Interviewer: A histidine on a helix, flanked by leucines and a lysine, marks the site on our target, a DUF6894 domain-containing protein from Alphaproteobacteria. The binder is a nanobody, and both chains are numbered sequentially.

The target sequence: MPRYFFHVRDGQSLPDRTGKELPNISAAKQQAVHLAGGLLKADNGAFWSGEEWQMEVVDEAGLVLFTLDFLATESPAVRAGRSAGQG

The starting nanobody: QVQLVESGGGLVQAGDSLRLSCAASGRTDDIYVIAWFRQAPGKEREFVAAIWVLIEKPYYADSVRGRFTISKDNAKNTVNLRMNSLKSEDTAIYYCAADTRGEIDDVSREEDYDYWGQGTQVTVSS

Predicted complex (target, then binder):
Amino acid sequence: MPRYFFHVRDGQSLPDRTGKELPNISAAKQQAVHLAGGLLKADNGAFWSGEEWQMEVVDEAGLVLFTLDFLATESPAVRAGRSAGQG
Amino acid sequence: QVQLVESGGGLVQAGDSLRLSCAASGRTDDIYVIAWFRQAPGKEREFVAAIWVLIEKPYYADSVRGRFTISKDNAKNTVNLRMNSLKSEDTAIYYCAADTRGEIDDVSREEDYDYWGQGTQVTVSS
């Protein structure tokens, strides 16, 4: 079974050194969405601090197969009115 | 299909350090998250720390942040909790838990973990 690696960048580099054996790239895409969903929910407050979030899925040879990018954009009006942040 | 065994508990003095280990066996490739919970006498079990196994991303309860470190030891296939600057409030039974379903909503919710160890006692004397 091919092995896929799910590297994450969420303001810092979080490499997947273990990988997961999955039957094909369709399964890897489903796994990527599942993992991304869990990570984003668990890191709820930190994402809104303006950090970009990316998952890069590579094969055993290190070839990038696809990426997931998650970006939130706050309007300038909301940013201008924001009181002191979560400190 | 996953078994978890905690080790490293004991009696220590306030200010000491202690390292707990969680050894996983069976279908360990199914594990997404490993967490530590603790339960003091007469209290509800509470979240301590968790780690997403693949990318080794840690999460901590506020009460232990800066004092405790969760990490994965790939050579020994264990997840360790290094506890520094121990206080009497840290006295508890420490449980290792694993999520193998990949459906965790909140790493701090004990209901999201489907396998549990039997616990190891940590006692911090003044």
């Amino acid at each position: 079974m091919p092995r896929y690696f799910f590297h994450v960048r969420d303001g810092q580099s979080l490499p997947d050194r273990t990988g997961k054996e999955l039957p094909n790239i369709s399964a890897a895409k489903q796994q990527a969405v599942h993992l991304a969903g869990g990570l984003l929910k668990a890191d709820n407050g930190a994402f809104w601090s303006g950090e970009e979030w990316q998952m890069e899925v590579v094969d055993e040879a290190g070839l990038v197969l696809f990426t997931l990018d998650f970006l939130a954009t706050e309007s300038p009006a909301v940013r201008a009115g924001r009181s002191a942040g979560q400190g | 299909q996953v078994q978890l065994v905690e080790s490293g508990g004991g009696l220590v003095q306030a200010g000491d350090s202690l390292r707990l280990s969680c050894a996983a066996s069976g279908r360990t490739d199914d594990i997404y998250v490993i967490a530590w919970f603790r339960q003091a006498p007469g209290k509800e079990r509470e979240f301590v720390a968790a780690i997403w196994v693949l990318i080794e991303k840690p999460y901590y309860a506020d009460s232990v942040r800066g004092r405790f470190t969760i990490s994965k030891d790939n050579a020994k296939n264990t997840v360790n909790l290094r506890m520094n600057s121990l206080k009497s409030e840290d006295t508890a039974i420490y449980y290792c838990a694993a999520d193998t379903r990949g459906e965790i909503d909140d790493v701090s919710r004990e209901e999201d973990y489907d396998y549990w160890g039997q616990g190891t006692q940590v006692t911090v004397s003044s």

Designer: All structures and binding changes here are computed, not measured. That histidine is the target's H34, which the nanobody's CDR3 loop approaches, while CDR2 covers the hydrophobic patch around target L39. Each variant is compared with the reference, the best design so far.

Interviewer: Do E103D and D105E, in CDR3, disrupt association with the target?

Designer: No, predicted association is promoted, and this becomes the reference. The shorter D103 grazes target K41 as well as H34. E105 gives up the salt bridge D105 made with K41, but binder R101 gains a backbone hydrogen bond to H34. Resizing the acids may let the loop settle better.

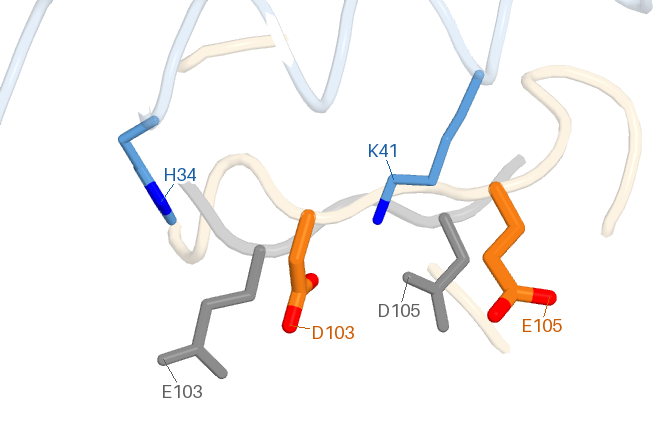
D105E and E103D near target H34 and K41, with old side chains gray, new ones orange and target residues blue. The close-ups each come from a single predicted structure, whose polar contacts are dashed; the text goes by what most predictions agree on, which may be fewer bonds.

Interviewer: How do L54M, D103Y, I104V and V107I affect the favourability of binding?

Designer: It goes down in the prediction. In CDR2, L54 rests on target F6, D16 and G19, whereas methionine keeps D16 and shifts to L35. Y103 and I107 pack against target H34 and A42, and E105 gains a backbone hydrogen bond to K41, but R101's bond disappears. The added contacts apparently don't cover the losses.

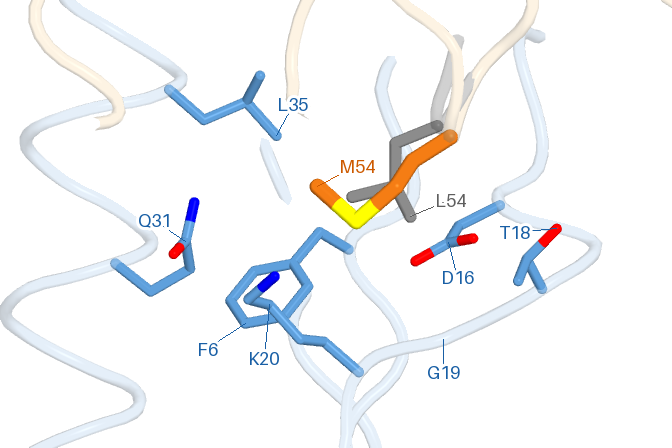
L54M among target F6, D16, G19 and L35.

Interviewer: Can a variant with W52N and D103I out-bind the reference?

Designer: No, it is predicted to fall far short, with no reliable bound arrangement. Binder W52 lies across target L35, G38, L39 and A42. Glycine's missing side chain leaves room for a broad ring, which a small polar asparagine probably cannot replace. D103I also removes an acid near target K41.

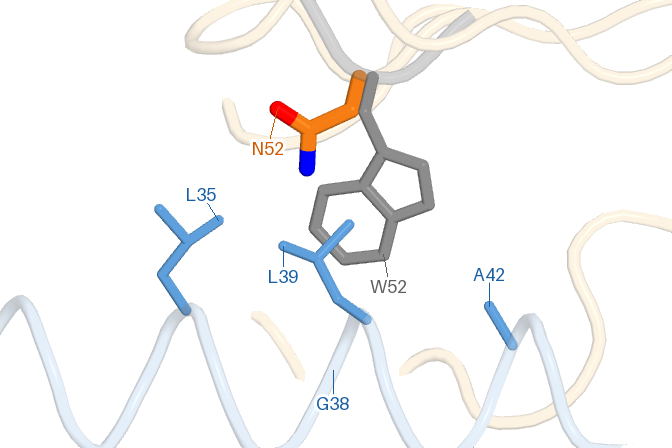
W52N with target L35, G38, L39 and A42.

Interviewer: Does the nanobody bind better with D29S, T100V and D103E?

Designer: No, predicted binding is about the same, so the reference stays. In CDR1, serine keeps the backbone hydrogen bond to target K20. Position 100 has no lasting contact either way, and E103 brushes target H34 and K41 just as aspartate does.

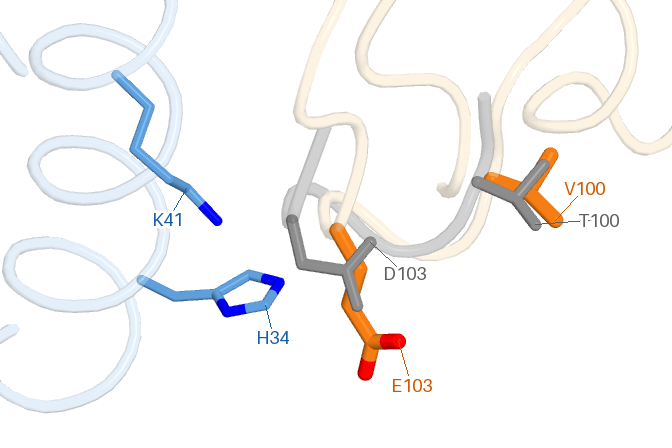
D103E and T100V, with target H34 and K41.

Interviewer: Do I55V, Y59H and T100V disrupt association?

Designer: No, they are predicted to promote it, and all are carried forward. Binder I55 touches target V8, L14, D16 and L39, while valine keeps only V8 and L39. H59 sits on target A42 as tyrosine did, and V100 stays clear. The smaller valine may fit more comfortably, though the contacts don't explain the gain.

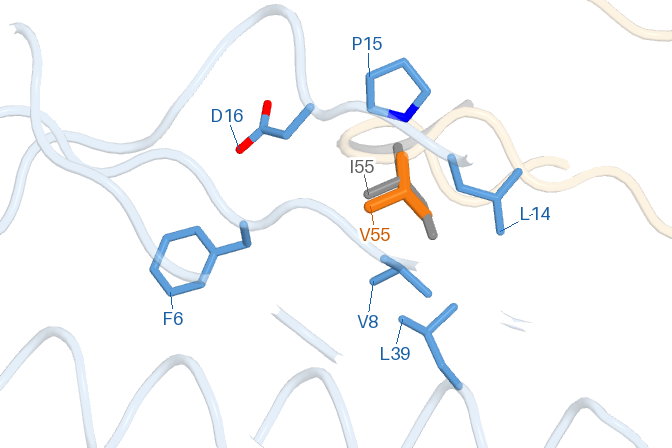
I55V among target V8, L14, D16 and L39.

Interviewer: What happens to favourability with D30N, K57G, G102S and I104F?

Designer: The computed favourability drops sharply, and the binder's placement becomes uncertain. Its K57 forms salt bridges with target D10 and D43 and lays its chain on L14, none of which glycine can do. Serine and phenylalanine also add bulk beside the target helix, so several causes are plausible.

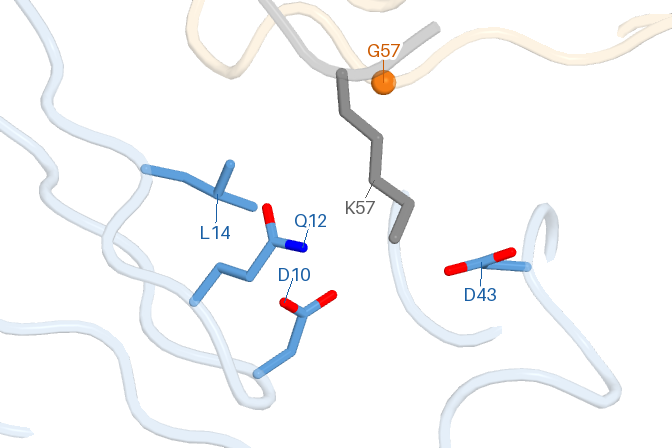
K57G with target D10, L14 and D43.

Interviewer: Can Y32E, L54K and D103S beat the reference?

Designer: No, the variant is expected to bind far more weakly. E32 hydrogen-bonds to target Q31 and H34 but lacks tyrosine's packing. K54 bonds to the backbone of target G19 but leaves F6, and S103 loses touch with K41. Hydrogen bonds from binder D29, K72 and R101 vanish too. New polar contacts seem a poor exchange for that fit.

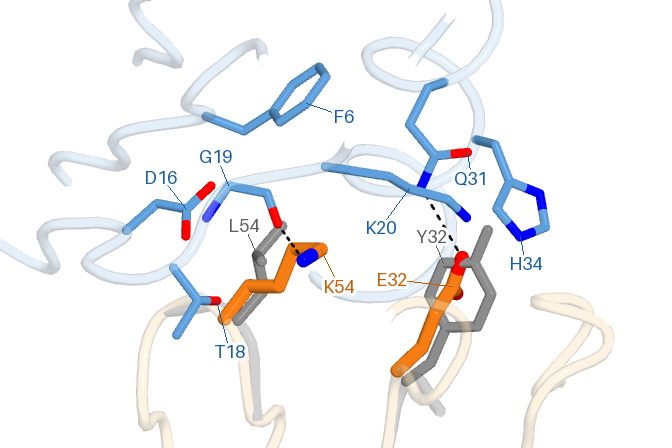
L54K and Y32E near target F6, G19, Q31 and H34.

Interviewer: Is binding better with Y32V, V55S and H59Y?

Designer: No, it is predicted to be much worse, with no dependable pose. Valine cannot supply Y32's hydrogen bond to target Q31, and serine puts a hydroxyl where V55 meets the greasy target V8 and L39. Either could matter more than H59Y, which restores the starting residue.

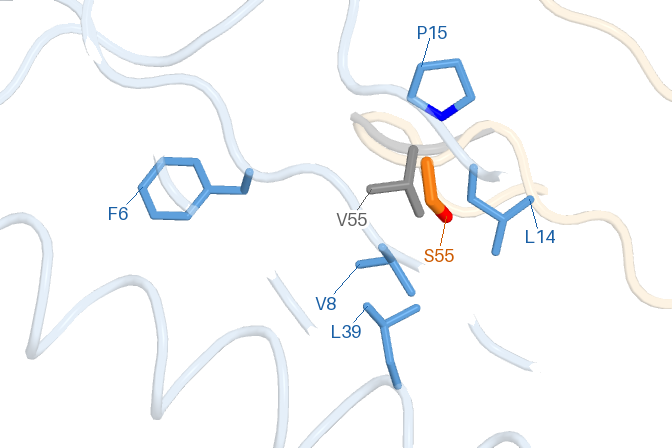
V55S, overlaid on the earlier design's pose, near target V8 and L39.

Interviewer: Do V100T, D103L, I104V and E110P disrupt association?

Designer: Yes, severely, in the prediction. L103 grazes target H34 but no longer K41, V104 withdraws from G38 and K41, and binder R101 loses its hydrogen bond. Positions 100 and 110 make no steady contact, though proline could reshape CDR3. Those small losses only partly explain such a large drop.

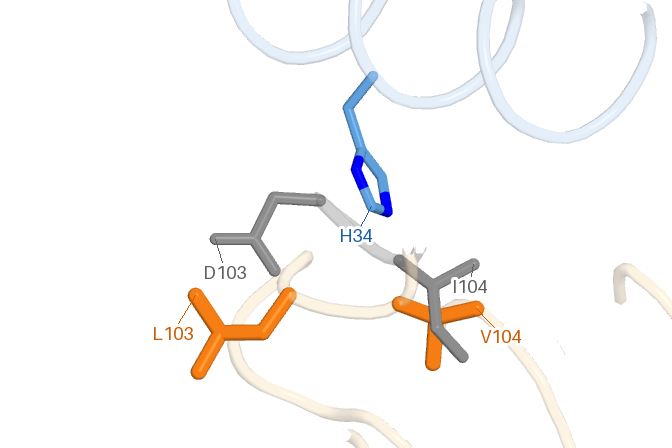
D103L and I104V near target H34, with the old binder overlaid on the new pose.

Interviewer: How does favourability respond to D30N, L54I, V55T and D103T?

Designer: Predicted favourability falls steeply, and no convincing complex emerges. Isoleucine branches closer to the backbone than leucine, which may spoil the fit against target F6. Threonine matches valine's shape but brings polarity to target V8 and L39. Position 103 loses its acid as well.

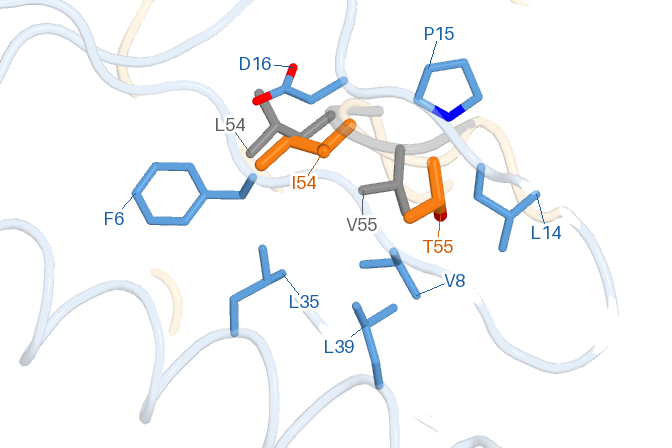
L54I and V55T near target F6, V8, D16 and L39.

Interviewer: Can D29N, L54P, G102R and E105D out-bind the reference?

Designer: No, they are predicted to fall well short, without a trustworthy pose. Proline constrains the CDR2 backbone and lacks leucine's reach toward target F6. Arginine is also a very large replacement for a glycine lying beside target H34 and G38.

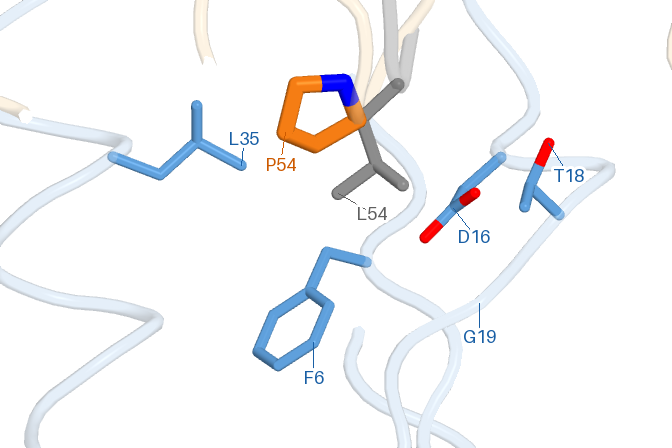
L54P with target F6, D16 and G19.

Interviewer: Does it bind better with L54I, V55I and G102T?

Designer: No, modelled binding is far worse. I54 trades target F6, D16 and G19 for L35, while I55 adds L14. T102 brushes K41 instead of G38. Binder E56 loses a salt bridge with target R17, and R101 its hydrogen bond. Since I55 was present in earlier references, I suspect positions 54 and 102 more.

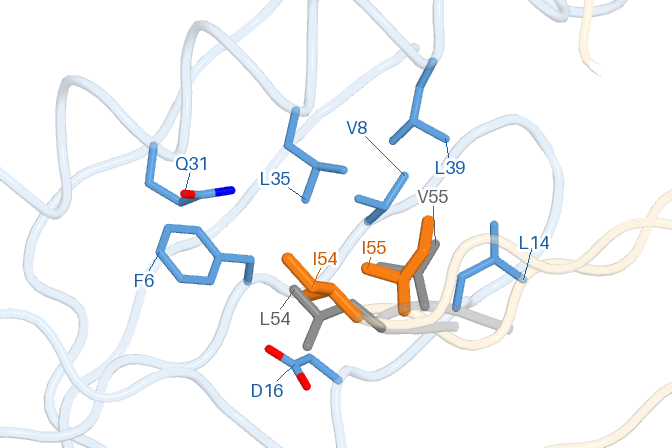
L54I and V55I among target F6, V8, L14, L35 and L39.

Interviewer: Do D29S, P58I, H59Y and D112Y disrupt association?

Designer: No, predicted association improves, making this the reference. S29 retains the backbone bond to target K20, Y59 only skims A42 and D43, and neither I58 nor Y112 holds a target contact. Binder E56 even loses its bridge to R17. The contacts leave the gain unexplained, although removing a proline and some negative charge might help indirectly.

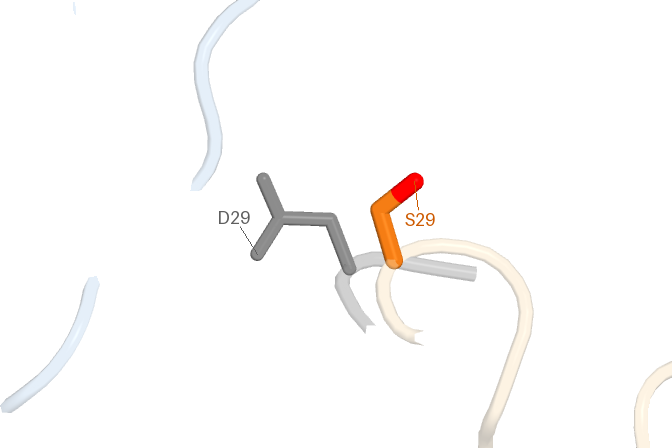
D29S, with no target residue close enough to be drawn.

Interviewer: How is favourability affected by L54M, V55F, R101T and E105S?

Designer: It goes down greatly in the prediction. F55 spreads over target F6, V8, L14, L35 and L39, while M54 leaves F6 and G19. T101 and S105 preserve the contacts with target H34 and K41. However, binder W52 loses L35, and S29 and K72 lose their hydrogen bonds, suggesting that the bulky ring displaces its neighbours.

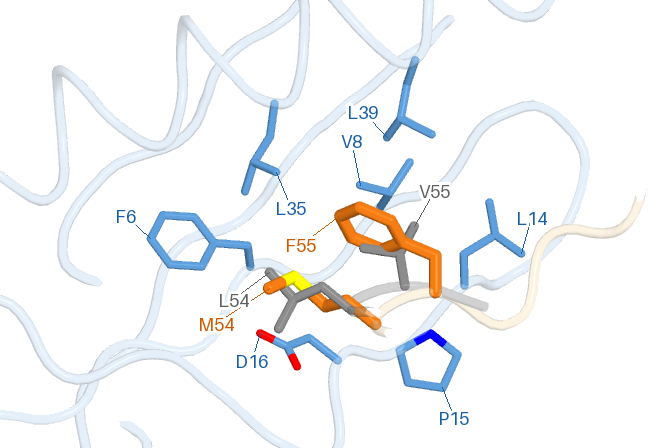
V55F and L54M among target F6, V8, L14, L35 and L39.

Interviewer: Can W52Y, K57R and D103L outdo the reference?

Designer: No, predicted binding is far weaker, and the pose is unresolved. Tyrosine offers the target helix a smaller ring, and arginine keeps the charge but changes its geometry near target D10 and D43. Leucine cannot make the salt bridge D103 now has with target K41. The conservative substitutions aren't tested alone, so their share is unclear.

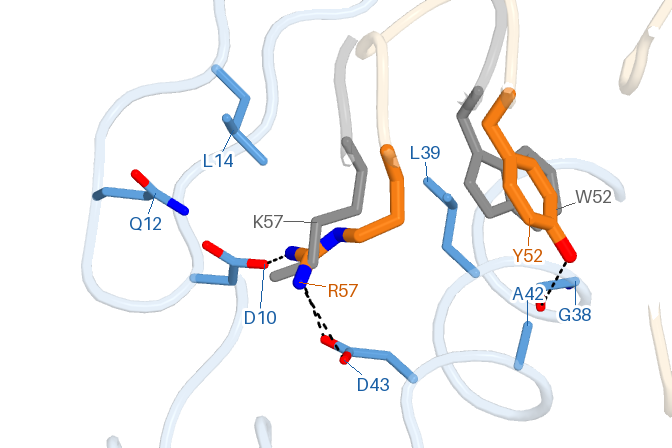
W52Y and K57R near target D10, L14, L39 and D43.

Interviewer: Is binding better with E56W and K57I?

Designer: No, it is expected to be much worse. W56 merely grazes target L14, P15 and R17. I57 packs against L14 and L39 but forfeits the bridges to D10 and D43. Binder L54 moves from F6 toward R17 and T18, W52 leaves A42, and K72 loses its bond to T18. The lysine may help hold CDR2 in register.

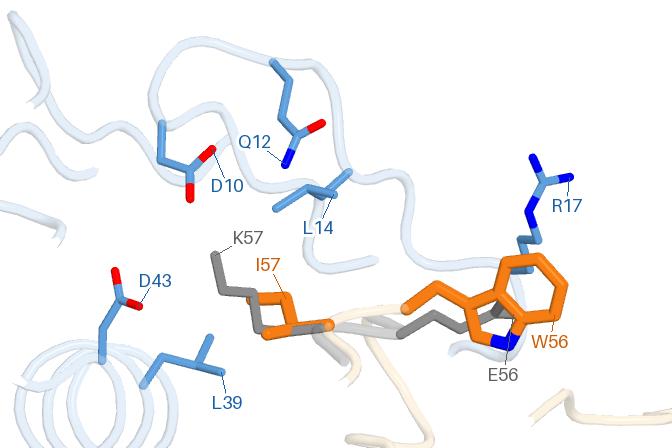
K57I and E56W near target D10, L14, R17 and D43.

Interviewer: Which design comes out best overall?

Designer: The one carrying D29S, I55V, P58I, T100V, E103D, D105E and D112Y. Its predicted binding is far better than the start's, with moderate confidence in the interface.

Its sequence: QVQLVESGGGLVQAGDSLRLSCAASGRTSDIYVIAWFRQAPGKEREFVAAIWVLVEKIYYADSVRGRFTISKDNAKNTVNLRMNSLKSEDTAIYYCAADVRGDIEDVSREEYYDYWGQGTQVTVSS

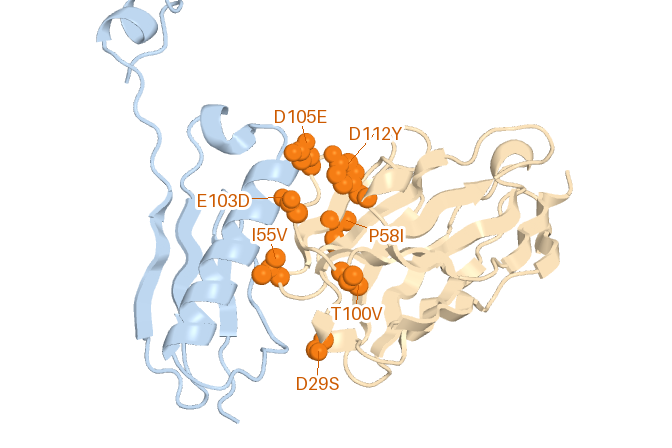
The final complex, target pale blue and binder pale orange, with side chains that differ from the start as orange spheres.

Interviewer: What does this target want from a binder?

Designer: The predictions favour a closely fitted CDR2: tryptophan at 52 across the target helix, leucine at 54 against F6, a compact hydrophobe at 55 against V8 and L39, and lysine at 57 reaching D10 and D43. Around it, they favour tyrosine at 32 by target Q31 and H34, glycine at 102, and acids at 103 and 105 near K41. Hydrogen bonds from binder 29, 72 and 101 to target K20, T18 and H34 complete the interface.

Because the substitutions come in groups, each preference is an inference. Still, the predictions argue against polar or bulky residues at 55, replacing W52, L54, K57 or G102, removing the acid at 103, and adding contacts at the expense of the existing fit.